Client: My target is the bacterial S23 ribosomal protein: MGIKRFEDIQAWQKARELVREIYKICNFGELSKDYGLKNQICRASVSCMSNIAEGFTRKSHKDFAHFLDIARGSATEVQSLLYVALDVNYINQHEFDKLYKKAEETISLIAGLTTYLRKDSS

My starting nanobody is: EVQLVESGGGLVQPGGSLRLSCAASGFTFKDYHTSWVRQAPGKGLEWIGRIYFSGVTDYNPSLKSLVTISRDNSKNTLYLQMNSLRAEDTATYYCARNPLIVPSFDYWGQGTTVTVSS

Co-folded model of the target and the binder:
Amino acid sequence: MGIKRFEDIQAWQKARELVREIYKICNFGELSKDYGLKNQICRASVSCMSNIAEGFTRKSHKDFAHFLDIARGSATEVQSLLYVALDVNYINQHEFDKLYKKAEETISLIAGLTTYLRKDSS
Amino acid sequence: EVQLVESGGGLVQPGGSLRLSCAASGFTFKDYHTSWVRQAPGKGLEWIGRIYFSGVTDYNPSLKSLVTISRDNSKNTLYLQMNSLRAEDTATYYCARNPLIVPSFDYWGQGTTVTVSS
């Protein structure tokens, strides 16, 4: 794969952007005071980012793809938790749409990388 | 061999609209992310936006109200719809393929020129 560092992976870079944006809402308004929801959504966003980096260190494409499946699931969990934040009025529709879209972009990049790895390993 | 060929450029009046096409061949078009990039005369490259293989789109914030990226996987064709064109939108417009791993562009078209002039 011609990449030497996980920081060069665009899926990781997008996941990092998602984490940054999630922490912004976690440190503001009513969400910052709901420690249960705050901890869940922040943990899920970080898990997405960290599983991409850990998968990169694996020697096989199969192992890397497995971590990417976990990362994709964590980004989907962020999307699910954003509905909770929206429904209890911790974020407005504009904030929800922005964050949901960022998670969609992250999921798309993870899926593209997973597809690449599975085609090469077949 | 991977090929991207842009078309649809030309002369257009300020306020007008134009749709550019990019015909792709030599790879499985639906499985890649693809981008539009432009270069105004004497200027550097400016990323316009991308369509992920999933169909999700991502735009340069400064241009997102003016452009729409779409594709037709059955025709292996990427599109750029531009509206409310201004003189500053005069540029050569390129389509480019994003590799699935890195944020770079590994294959480029030769470009199509759009001139916005009254």

How does it sit on the target?

Consultant: Every structure and outcome here is computed by prediction, and none is measured. Numbering runs sequentially along each chain, without an antibody scheme.

The nanobody covers a mostly helical surface. In its CDR3 loop, L100 and I101 meet a largely hydrophobic patch around target L113 and Y116, while the loop's backbone hydrogen-bonds to target Q10. In CDR2, Y52, F53 and V56 lie along the target helix from E104 to G112, and S54 hydrogen-bonds to target S108. Salt bridges join binder D58 to target K14 and binder D31, in CDR1, to target K119.

Client: Call the best design so far the template. True or false: the D58R candidate would outperform the template in binding the target.

Consultant: False, it is predicted to underperform. Binder D58 pairs with target K14 but also sits near the negative target E105. Arginine might suit E105, yet the candidate has no reliable placement, suggesting that the pairing with K14 matters more.

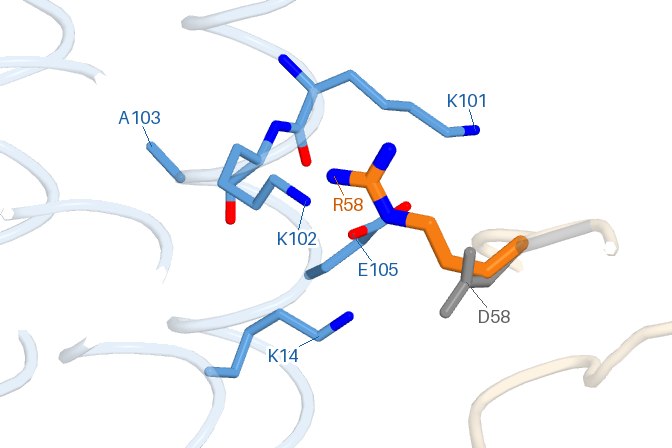
D58R is overlaid on the template's pose near target K14 and E105, with the old side chain gray, the new one orange and target residues blue. Only one of the repeated predictions is pictured each time, with dashes for its possible hydrogen bonds; some don't hold up in repeat predictions, and the text doesn't count them.

Client: With Y52A, does the binder become less sticky toward the target?

Consultant: Yes, less sticky in the prediction. The CDR2 tyrosine rests against target E105, S108 and L109. With alanine the docking becomes uncertain, probably because a methyl group cannot cover that stretch of helix.

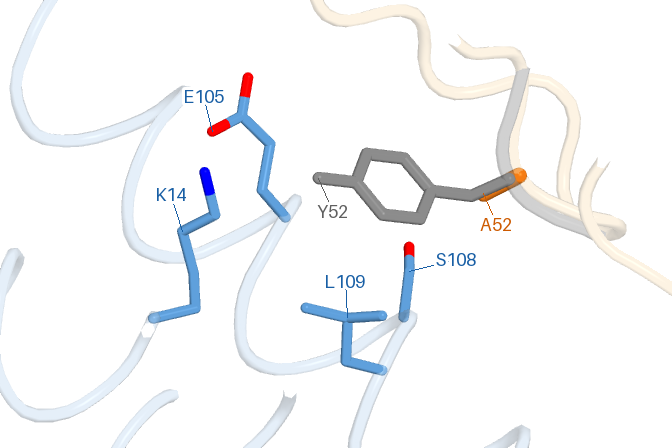
Y52A is overlaid on the template's pose beside target E105, S108 and L109.

Client: Does D58E give this binder better affinity than the template has?

Consultant: Yes, better predicted affinity, and this candidate becomes the template. Glutamate keeps the salt bridge to target K14 and still lies against target E105. Its extra methylene may let the charges pair more comfortably, though the unchanged contacts don't establish that.

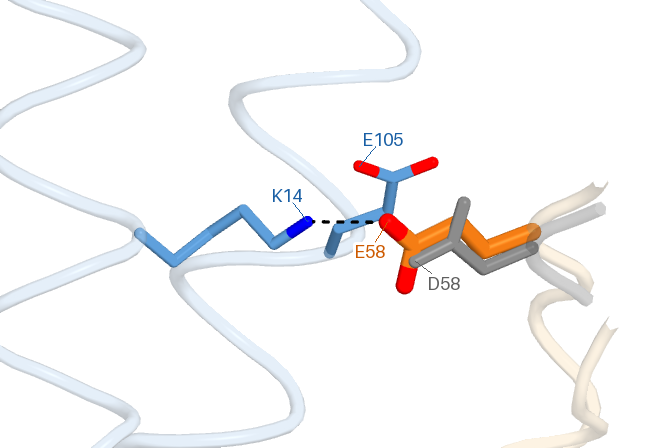
D58E is shown with target K14 and E105.

Client: Evaluate the effect of F53H on affinity for the target.

Consultant: Predicted affinity decreases sharply. Binder F53 covers target A111 and G112, small residues that let a flat ring approach the helix closely. Histidine yields no dependable binding pose, perhaps because it is smaller and more polar.

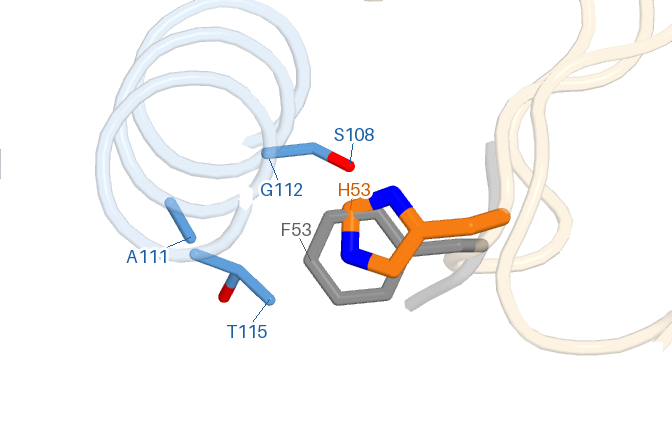
F53H is shown with target S108, A111, G112 and T115.

Client: Is it correct to say that the L100K candidate outperforms the template?

Consultant: Incorrect; it is predicted to underperform by a wide margin. Binder L100 nestles against target G112 and Y116, and its backbone bonds to target Q10. With lysine, no clear pose emerges. Burying a charge in that nonpolar spot is probably costly.

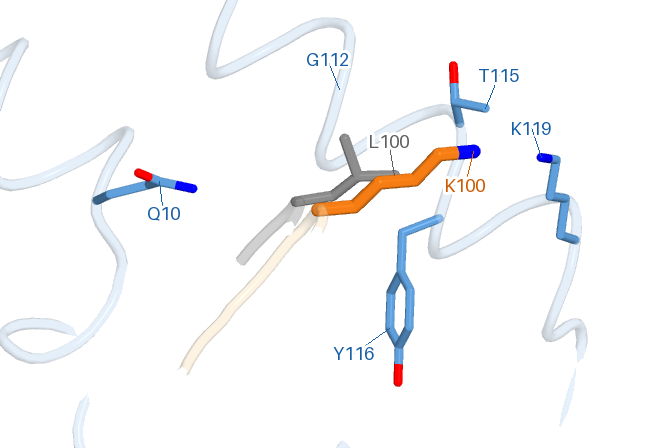
L100K is overlaid on the template's pose near target Q10, G112 and Y116.

Client: Consider V56Q. Does it raise, lower, or preserve binding?

Consultant: It lowers predicted binding greatly. In CDR2, V56 leans on target E104. Glutamine could in principle hydrogen-bond there, but the candidate cannot be placed with confidence. A compact side chain may fit better against the glutamate's carbon stem.

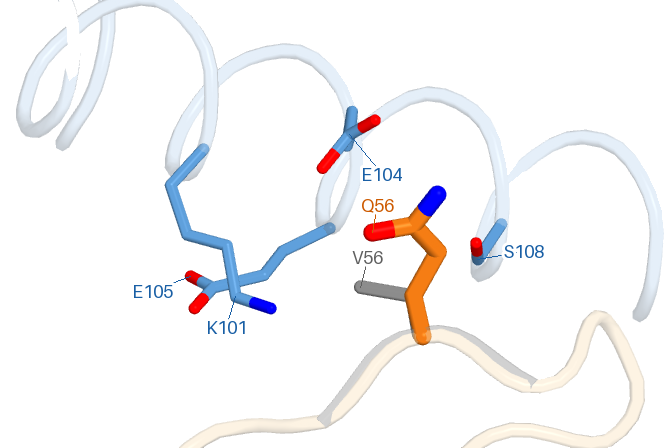
V56Q is overlaid on the template's pose near target K101, E104 and E105.

Client: True or false: the Y52W candidate would outperform the template.

Consultant: False, its computed binding is far weaker. The tyrosine's fit against target E105, S108 and L109 gives way to an uncertain pose. Since alanine also loses, this position seems to need a particular size and shape of side chain.

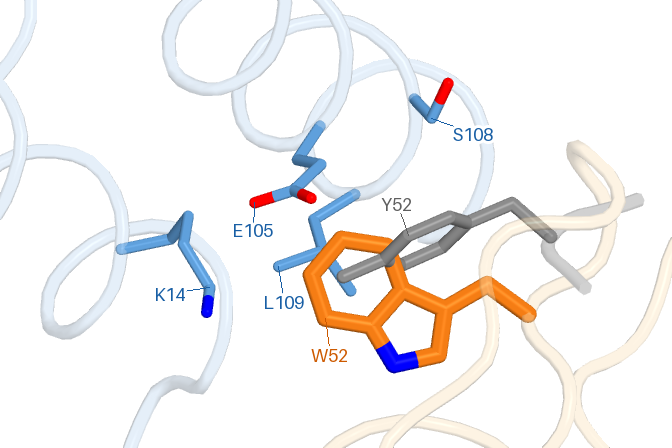
Y52W is shown with target K14, E105, S108 and L109.

Client: With I101F, does the binder become less sticky?

Consultant: Yes, it is expected to be much less sticky. Binder I101 tucks among target M1, I3, L113 and Y116 and makes a backbone-to-backbone hydrogen bond with target Q10. Phenylalanine is also hydrophobic, but gives no trustworthy pose. Its rigid ring may be too bulky for the pocket.

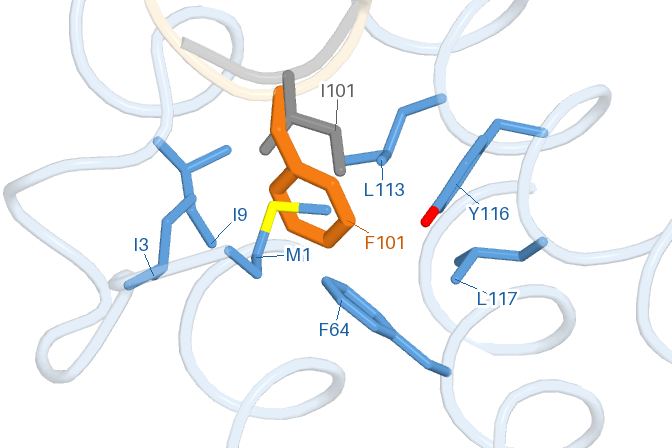
I101F is shown among target M1, I3, L113 and Y116.

Client: Does T34M give better affinity than the template has?

Consultant: Yes, better modelled affinity, so the template now carries D58E+T34M. Neither threonine nor methionine at this CDR1 position makes lasting contact with the target, so contacts don't explain the gain. This position usually faces a nanobody's core, where methionine may support the loops better.

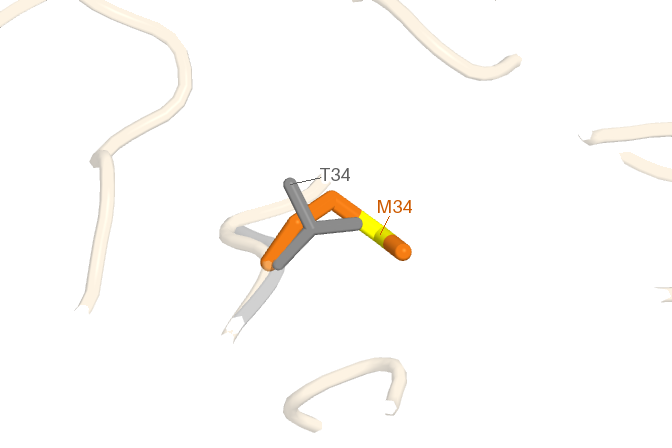
T34M is shown with no target residue close enough to draw.

Client: Evaluate the effect of F53H on this new template.

Consultant: Predicted affinity again decreases steeply. Phenylalanine still lies over target A111 and G112, whereas histidine leaves the placement in doubt. The apparent preference for a nonpolar ring persists with binder M34 present.

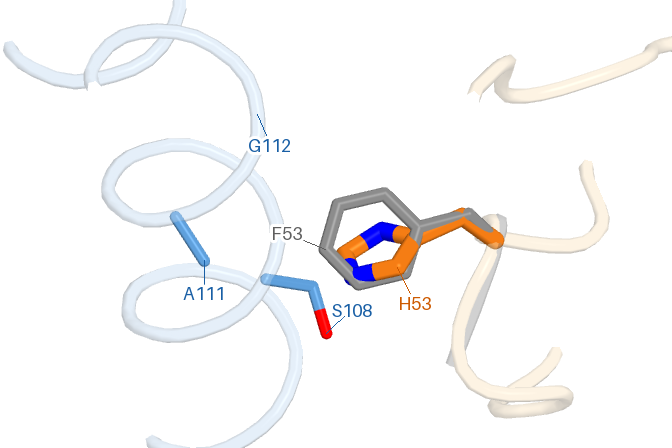
F53H is overlaid on the template's pose beside target S108, A111 and G112.

Client: Is it correct to say that the L100N candidate outperforms the template?

Consultant: Incorrect; its predicted binding falls far short. Asparagine is close to leucine in size and uncharged, yet no convincing pose replaces leucine's packing against target G112 and Y116. Together with the lysine result, this points to a need for hydrophobic character.

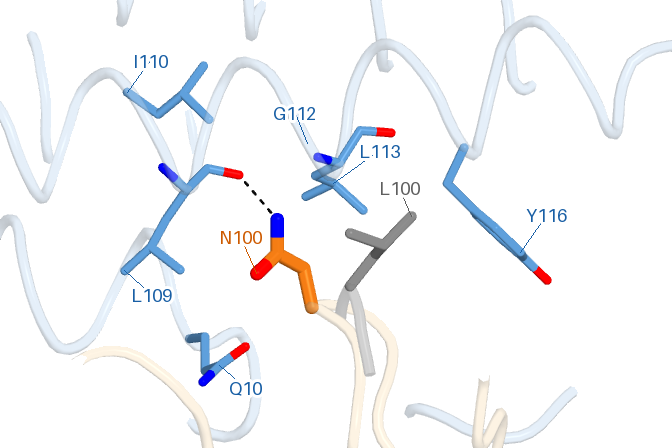
L100N is shown with target Q10, G112, L113 and Y116.

Client: Consider I101F on the current template. Does it raise, lower, or preserve binding?

Consultant: It lowers computed binding markedly, as before. Isoleucine sits among target M1, I3, L113 and Y116, while the phenylalanine candidate has no settled position. T34M apparently does nothing to make room for the ring.

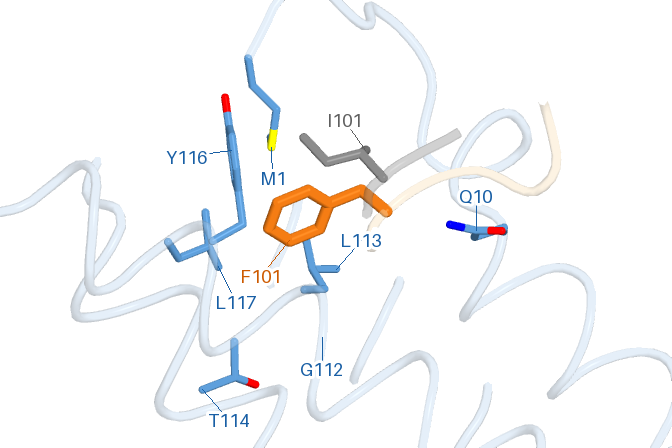
I101F is overlaid on the template's pose near target M1, Q10, L113 and Y116.

Client: True or false: the P103Y candidate would outperform the template.

Consultant: False, it is predicted to do far worse. In CDR3, P103 rests against target Q10, and tyrosine leaves the docking unresolved. The large ring may crowd that glutamine, or the loop may depend on proline's stiffness at this point.

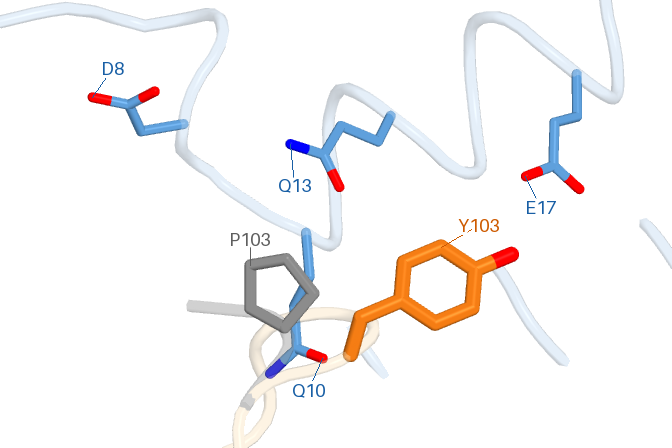
P103Y is overlaid on the template's pose near target D8, Q10 and Q13.

Client: With R50K, does the binder become less sticky?

Consultant: Yes, far less sticky by prediction. In this template, R50 of CDR2 hydrogen-bonds to target Q10, despite lying near the positive target K14. Lysine keeps the charge but lacks arginine's broad, flat head, and gives no reliable pose. Arginine's shape or reach may be what counts.

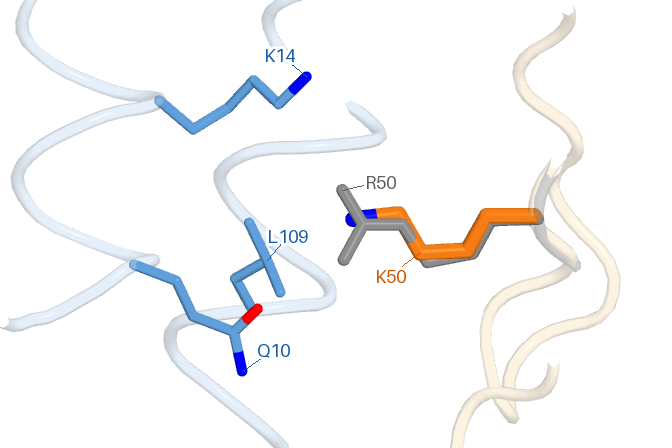
R50K is overlaid on the template's pose near target Q10, K14 and L109.

Client: Does P99I give better affinity than the template has?

Consultant: No, much poorer predicted affinity. In CDR3, P99 engages target Q10 through a backbone hydrogen bond, and with isoleucine the binding arrangement is unclear. A branched, hydrophobic side chain may disturb the way the loop presents its backbone.

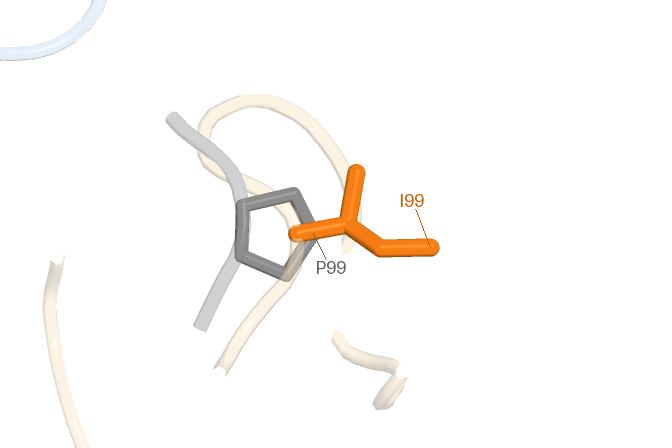
P99I is shown with no target residue close enough to draw.

Client: Evaluate the effect of V102Y on affinity.

Consultant: Modelled affinity decreases greatly. Binder V102 only grazes target I3, D8 and Q10. Tyrosine hydrogen-bonds to the backbone of target M1 and I3, presses against I3, and bonds to Q10 through its own backbone. These richer contacts don't explain the loss, though accommodating the ring might strain CDR3.

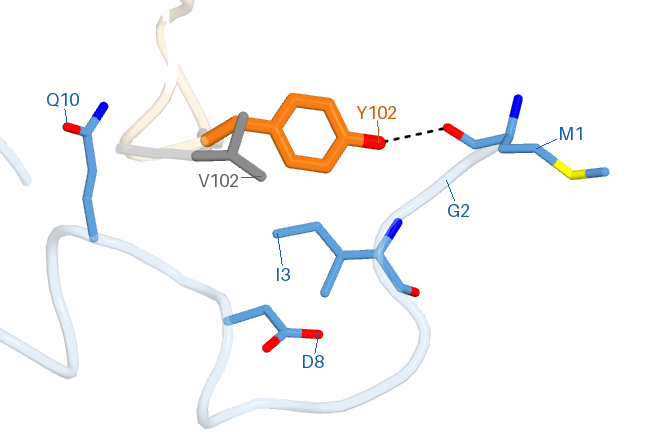
V102Y is shown with target M1, I3, D8 and Q10.

Client: Is it correct to say that the P99D candidate outperforms the template?

Consultant: Correct; it is predicted to bind far better, and becomes the template. Aspartate keeps the backbone bond to target Q10 and adds no target contact, while binder R50 loses its hydrogen bond to Q10. The contacts therefore leave the gain unexplained. Proline is evidently dispensable here, and a small polar side chain may settle the loop in a way isoleucine cannot.

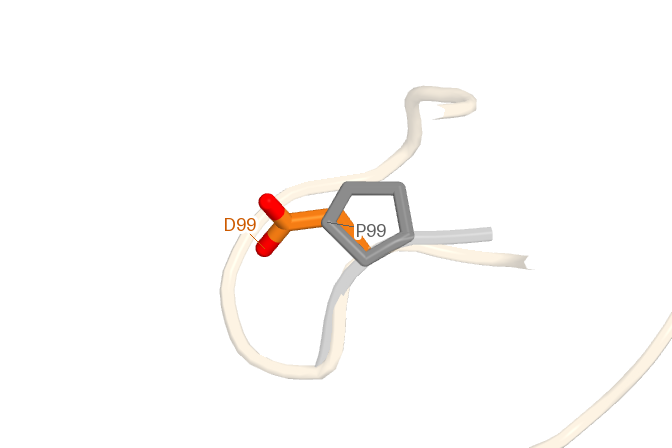
P99D is shown with no target residue close enough to draw.

Client: Which design is best overall?

Consultant: The one carrying T34M+D58E+P99D. Its predicted binding is far better than the starting design's, and its interface is modelled with confidence. Its sequence is: EVQLVESGGGLVQPGGSLRLSCAASGFTFKDYHMSWVRQAPGKGLEWIGRIYFSGVTEYNPSLKSLVTISRDNSKNTLYLQMNSLRAEDTATYYCARNDLIVPSFDYWGQGTTVTVSS

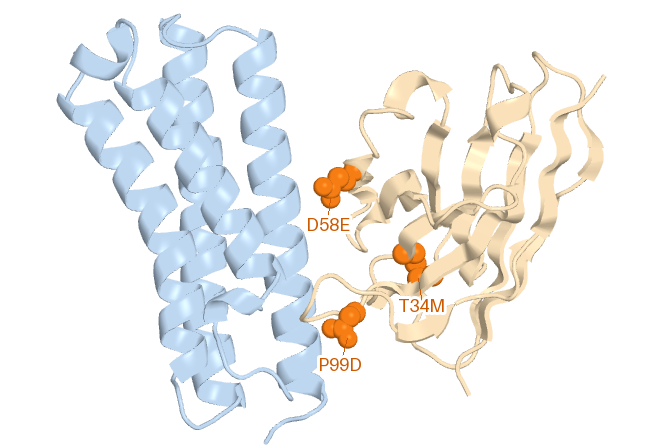
The whole final complex is shown with the target pale blue, the binder pale orange and the side chains changed by T34M+D58E+P99D as orange spheres.

Client: What does this target want from a binder?

Consultant: The predictions favor closely fitted, largely nonpolar side chains at the heart of the interface. In CDR3, that means leucine at 100 against target G112 and Y116, isoleucine at 101 in the adjoining pocket, and a backbone positioned to bond with target Q10. In CDR2, they favor tyrosine at 52, phenylalanine at 53 and compact valine at 56 along the target helix.

Around those contacts, they favor an acid at binder 58 facing target K14, preferably glutamate, and arginine over lysine at binder 50. Methionine at binder 34 and aspartate at 99 help without new target contacts, possibly by shaping the loops. Binder D31 and S54 keep their links to target K119 and S108, though no candidate tests them.

The predictions argue against more polar replacements at binder 53, 56 and 100, a positive charge at 58, and isoleucine at 99. They also disfavor shrinking or enlarging binder Y52, and placing aromatic rings at 101, 102 or 103, even where a ring adds contacts.